The site on the aminomethyltransferase folate-binding domain-containing protein of the Rhizobium/Agrobacterium group posed a mixed chemical problem: a binder had to cover nonpolar side chains while accommodating the exposed backbone and charged groups around them. All structures and binding effects described here were computed rather than measured and, however plausible, remain predictions.

Target sequence: MPAVFLRDRSFIRVAGAEAEPFLHNLITTDLVSLGADEARPGALLTPQGKILFDFMIWRDGSGFLLETDTAQRDGLLKRLTMYRLRAKVDFGVEDIQGVTVAWADKATDGPKDSRFAKAGITLTRTSGQHGDDAETLYDALRIANGVAVSGRDFALQDAFPHDVLLDLNGGLGFRKGCYVGQEVVSRMQHRGTARRRVVIVSGNADLPASGTELTVGSKPVGTLGSTAGSKGLAIVRIDRAGEAMAAGTPIRADDTDVSVSLPAWSGLSFPSQADEASA

Starting minibinder, 70 residues: KIKESDFKTKESYYKFEFVKELWKKVSILLKYGIKNEDTKETFEFFAEFLGYYLKNHPEVFKLFIKEIKQ

Predicted starting complex, target first:
């Protein structure tokens, strides 16, 4: 059934003899293990390990295609061009605008999105318009599976890769060798200090507007992002959410009581306040 | 020349190779000059990563110094 055109996506082609080693040392994605039939998320990080730019990456011939929000495209291109120096890499902006995401009966031979594959869903990405189903179908699917979108669910230069599950959805390579920003990401992973995670928010009624603070009493625990009726996404302090859940204290988005859950495919659980306090 | 076998782990070898790549980029900028805002930002970006990496990995730093002295 669904094939949904996402018009605000743009593409940068990265080609040349050194395209793979160039990108592999700059971005989070493990390009050596990137299969010919898959698309993975990735990021270019600040030295402090925050997401500077995010994208989907696919193989394209001997090079790569970076799919990014159109608003990010020129900034990302400028950064890659500045960092090329004397590397044997060529960049091009593709004329094709937008991407079609398709799943179920409409899935194509295009690259399979690893974020949905982790959830047991075959979702393909194809450049250009190859469908006209409502964007709300895709929003509902990605919200139900904890797939966050920059600008709606998190801010660039604020979010860490772990906040948006890049550590679990194919977006981080922990055994790929080295890339810029890796030191912070590796420390966060190995010390277990990822305190914020995207969660699925469920209300008993339609959720309030994006940007609404999630609270326990007067204490903030996160911010509501994308919504689809009574479901939404939020990046939350999972320790604070876990504390409220253990105490039976309601989490609220304005006047609406909500429950939060970590995506089932993630294998994550909320920490317990009682466990931390018992020391 | 410094080889993979000179390292206790593959991880240490990968770190050394990455430090060499960072130094290569920084060296190009030092050679051609930092003449505008774009080249200044690029230098600062890679120099910051190189500094963080060498500060946090003194074993790699020692081998890196040995490598560039050749």

The starting binder met the target mainly through two helices. Helix 1 reached from target G177 to R86, while helix 2 ran from target K78 across Y83, P47 and V180 to E183. Each variant was built on the running best and compared with it.

## Variant 1

F45Y with Y52I gave a large predicted improvement on the starting design. In helix 2, binder Y45 kept the phenylalanine's contacts with target P47, Y83 and V180, added T46, and hydrogen-bonded to the L45 backbone. Binder residue 52 shifted from target P47 to E183, and binder N56 gained a hydrogen bond to target R187. The new hydroxyl plausibly satisfied backbone beside a nonpolar patch, although this variant did not separate the edits. Both were carried forward.

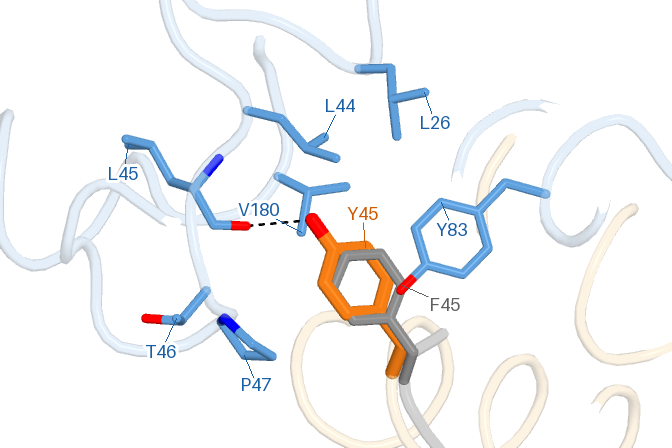
F45Y (old side chain gray, new orange) beside target L26, L44, L45, T46, P47, Y83 and V180 (blue). Here and below, any dashes link polar atoms that lie close in one sampled model; the discussion ignores those that don't recur across predictions.

## Variant 2

When the binder underwent E41A and N56I, the complex was predicted to form less readily. These helix 2 edits removed, respectively, a salt bridge to target R79 and a hydrogen bond to target R187. Neither nonpolar replacement could make such bonds with arginine, and either loss could have mattered.

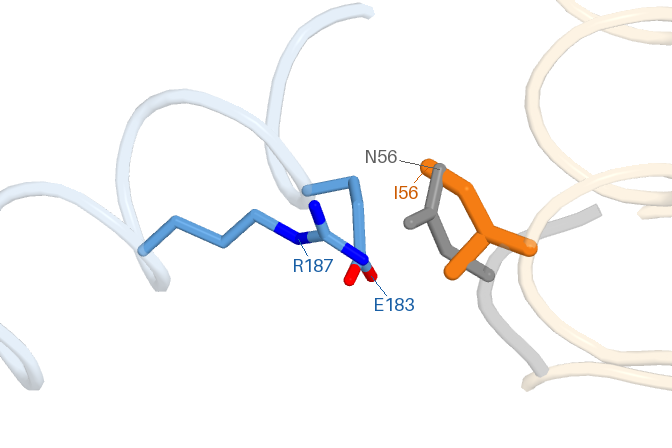
N56I beside target E183 and R187.

## Variant 3

Carrying K25M, the modelled complex appeared less stable than the running best. Methionine in helix 1 still lay against target L85 but lacked lysine's hydrogen bond to the target Y83 backbone. A new hydrogen bond from binder Y32 to target R86 apparently did not compensate.

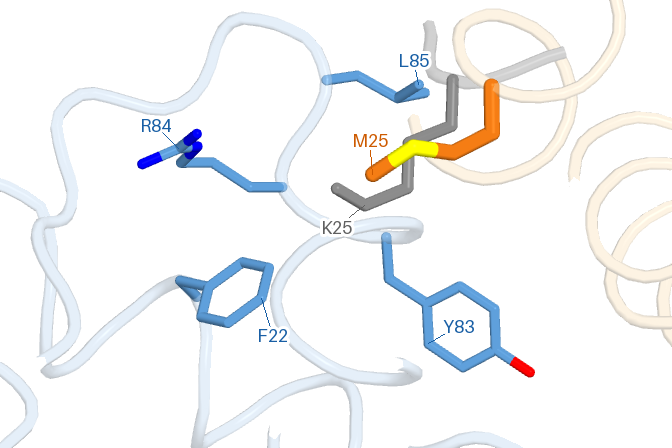
K25M beside target F22, Y83, R84 and L85.

## Variant 4

F46V with H57S was predicted to be strongly unfavorable for binding. Binder F46 in helix 2 had covered target L26, Y83 and V180, and H57 in the following loop had hydrogen-bonded to target E183. The variant could not be placed reliably, so it remained an inference that the shorter side chains failed to reach these partners.

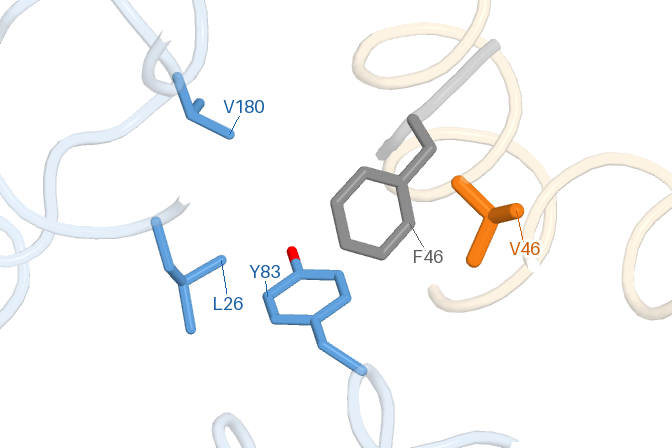
F46V beside target L26, Y83 and V180.

## Variant 5

Given Y45S, predicted binding to the target dropped sharply. Serine retained contact with target Y83 but lost T46, P47, V180 and the hydrogen bond to the L45 backbone. A hydroxyl alone thus seemed insufficient: the ring probably both covered the patch and held the hydroxyl within reach of the backbone.

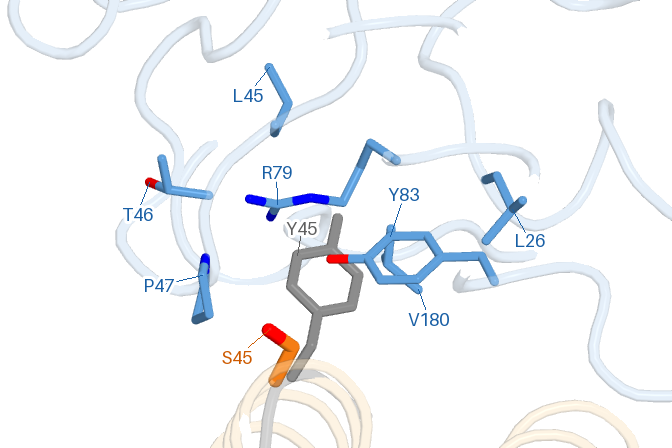
Y45S beside target L26, L45, T46, P47, R79, Y83 and V180.

## Variant 6

With N56Q, computed binding worsened. The longer amide preserved both the contact with target E183 and the hydrogen bond to R187. Elsewhere, binder T42 lost target L85, while binder Y32 gained a hydrogen bond to target R86. These changes did not clearly explain the decline.

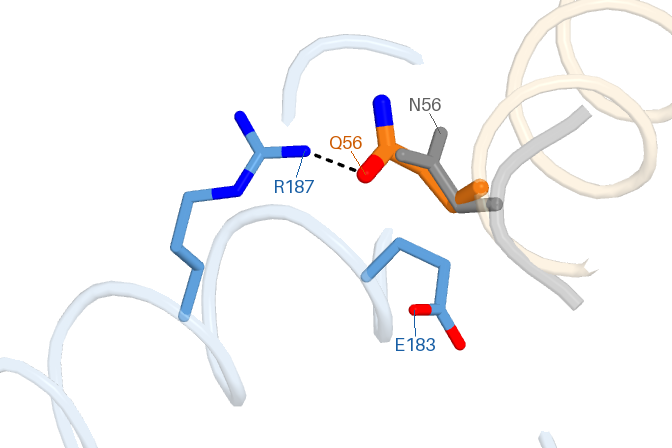
N56Q beside target E183 and R187.

## Variant 7

K25L with Y45F was a large predicted regression from the running best, and no reliable bound arrangement emerged. Both edits removed groups that had hydrogen-bonded to target backbone: the lysine amine at Y83 and the tyrosine hydroxyl at L45. The result suggested that nonpolar bulk could not replace both bonds, without apportioning the cost.

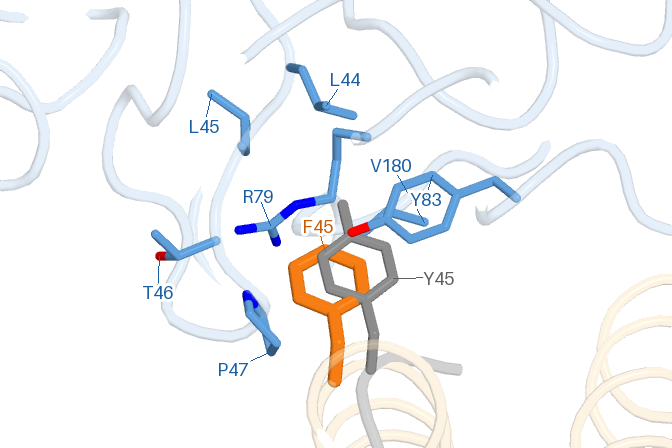
Y45F beside target L44, L45, T46, P47, R79, Y83 and V180.

## Variant 8

F49A was predicted to be favorable for binding. The phenylalanine in helix 2 had touched target P47, V180 and G181, whereas alanine kept only V180. However, binder F18 gained contact with target V180, and binder H57 settled against target E183. Removing the ring may have let neighboring residues sit closer. This variant became the running best.

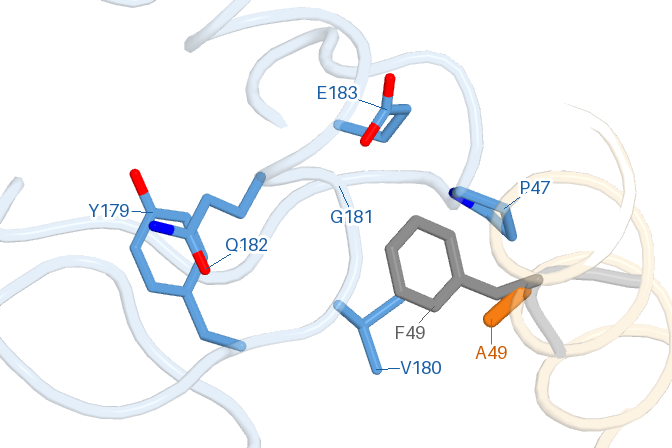
F49A beside target P47, Y179, V180, G181, Q182 and E183.

## Variant 9

After Y45L and Y53V, the complex was expected to form much less readily. Leucine could not reproduce the hydrogen bond from binder Y45 to the target L45 backbone, and valine offered less reach than Y53, which had rested on target C178. The variant's placement was too uncertain to assign new contacts.

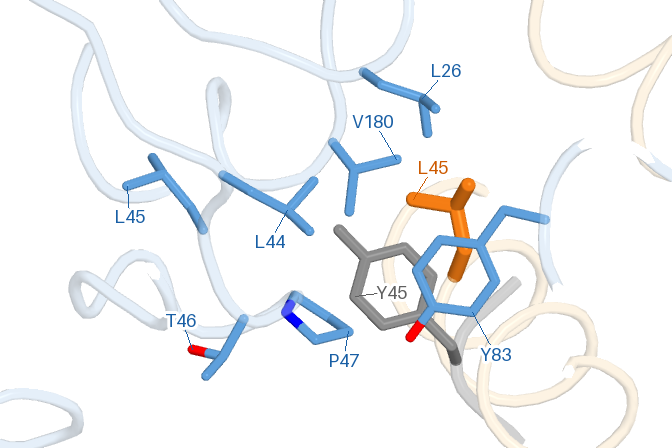
Y45L, laid onto the earlier design's pose, beside target L26, L44, L45, T46, P47, Y83 and V180.

## Variant 10

With H57Y, predicted binding held about level. The loop tyrosine stayed against target E183 without histidine's hydrogen bond, while binder Y53 gained one to target Q182. The changes may have offset each other, and the edit was not retained.

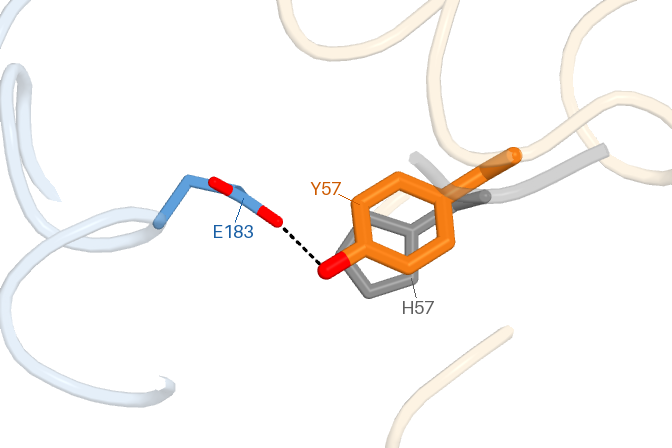
H57Y beside target E183.

## Variant 11

Y14R, E21W and Y32D, all in helix 1, together gave a predicted improvement on the running best. Binder E21 had only grazed target N25, whereas tryptophan lay against N25 and L26. Binder D32 replaced a hydrogen bond to target R86 with a salt bridge, and position 14 remained peripheral. Binder K25 also gained a hydrogen bond to the target R84 backbone. Added burial and charge pairing were both plausible causes, and all three edits were carried forward.

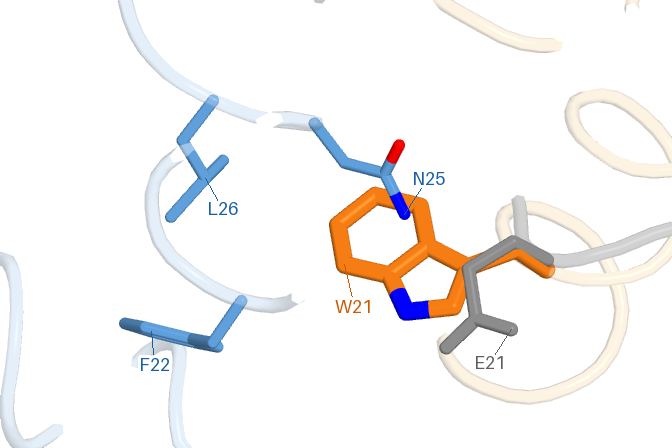
E21W beside target F22, N25 and L26.

## Variant 12

Carrying F46W and Y53R, the modelled complex appeared about as stable as the running best. Binder R53 added a salt bridge to target E183 and hydrogen bonds to Q182 and the Y179 backbone. However, binder W46 lost target L85, and binder K25 lost its bond to the target Y83 backbone. Gains and losses possibly cancelled, and neither edit was kept.

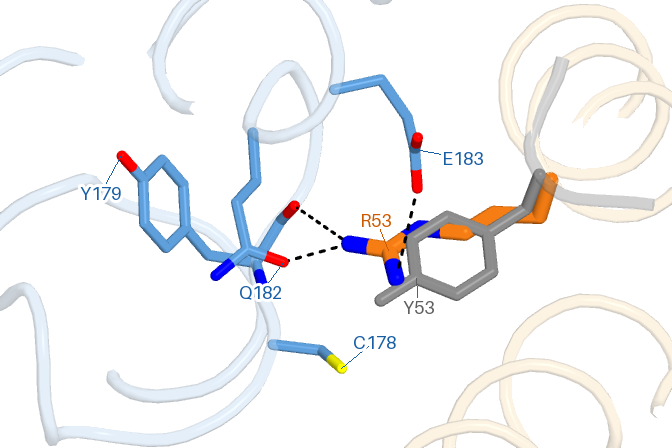
Y53R beside target C178, Y179, Q182 and E183.

## Variant 13

F18S was a predicted regression from the running best. The ring in helix 1 had spanned target N25, C178, Y179 and V180. Serine kept C178 and hydrogen-bonded to target Q182, but binder K25 lost its bonds to the target backbone. The new polar contact apparently did not repay these losses.

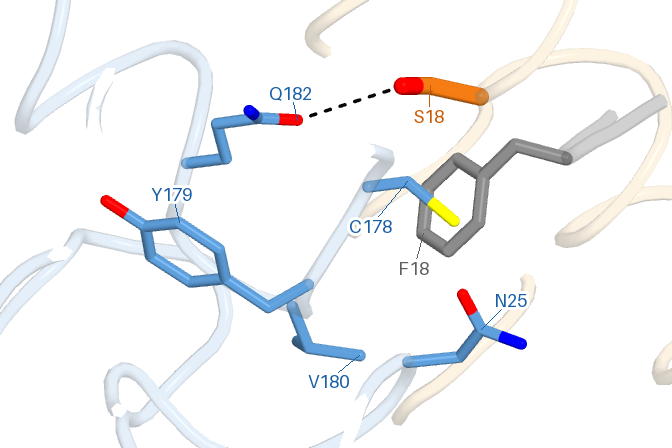
F18S beside target N25, C178, Y179, V180 and Q182.

## Variant 14

When the binder underwent E48Y, the complex was predicted to form about as readily. Tyrosine in helix 2 maintained contact with target P47 but gave up the hydrogen bond to target Q48, suggesting that this bond contributed little overall. The edit was not retained.

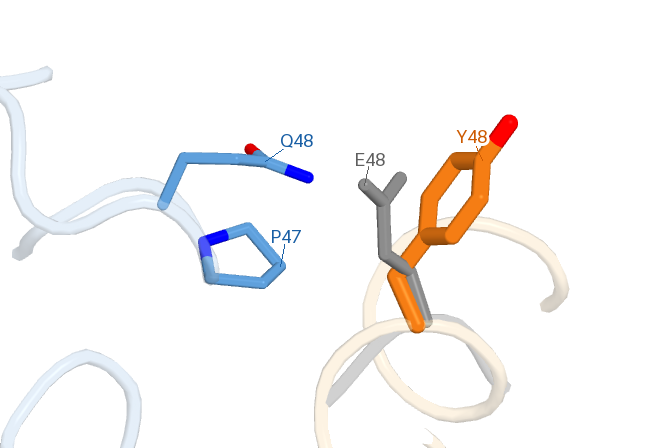
E48Y beside target P47 and Q48.

## Variant 15

Carrying A49V, the computed complex appeared about as stable as the running best. Valine touched target P47 and V180, as alanine by then did, and binder N56 gained a hydrogen bond to target E183. The position seemed to accommodate small side chains better than phenylalanine. Alanine was kept.

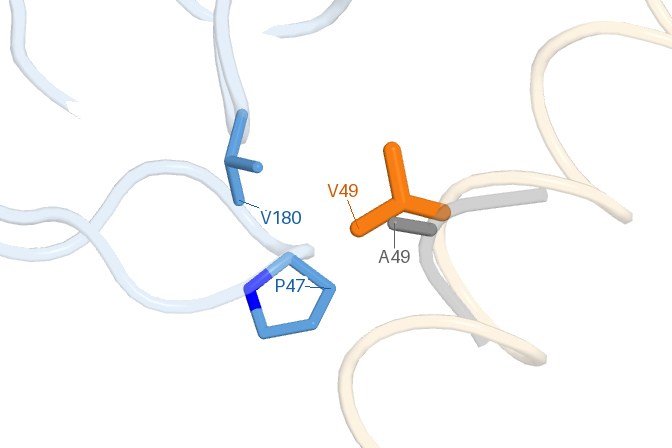
A49V beside target P47 and V180.

## Overall best design

Variant 11 was the overall best, combining Y14R, E21W, Y32D, F45Y, F49A and Y52I. Its predicted binding was far better than that of the start, and its interface was modelled with confidence.

Final sequence: KIKESDFKTKESYRKFEFVKWLWKKVSILLKDGIKNEDTKETFEYFAEALGIYLKNHPEVFKLFIKEIKQ

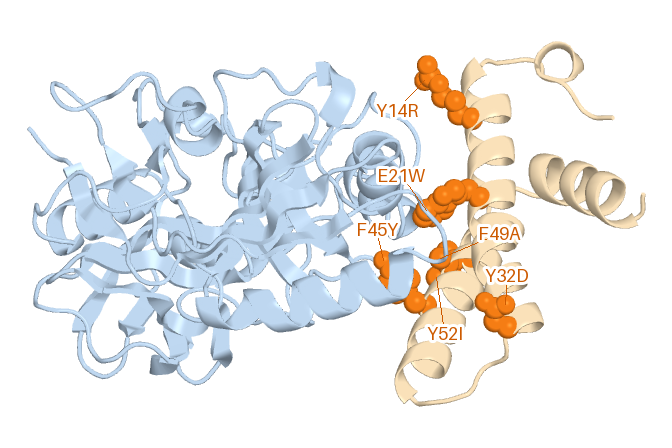
The final complex, with the target pale blue, the binder pale orange and side chains that differ from the start as orange spheres.

## What the predictions favored

The clearest preference was for tyrosine at binder position 45, covering target P47, Y83 and V180 while bonding to the L45 backbone. The predictions also favored phenylalanine at binder 18, lysine at 25 for the target Y83 backbone, asparagine at 56 facing target R187, and a small side chain at 49. Binder W21, F46, I52 and the acidic D32 and E41, paired with target R86 and R79, had support only from combined edits. Binder positions 48 and 57 tolerated tyrosine.

The predictions argued against shrinking the rings at binder 18 and 45, removing the amine at 25, lengthening the amide at 56, or placing a bulky ring at 49.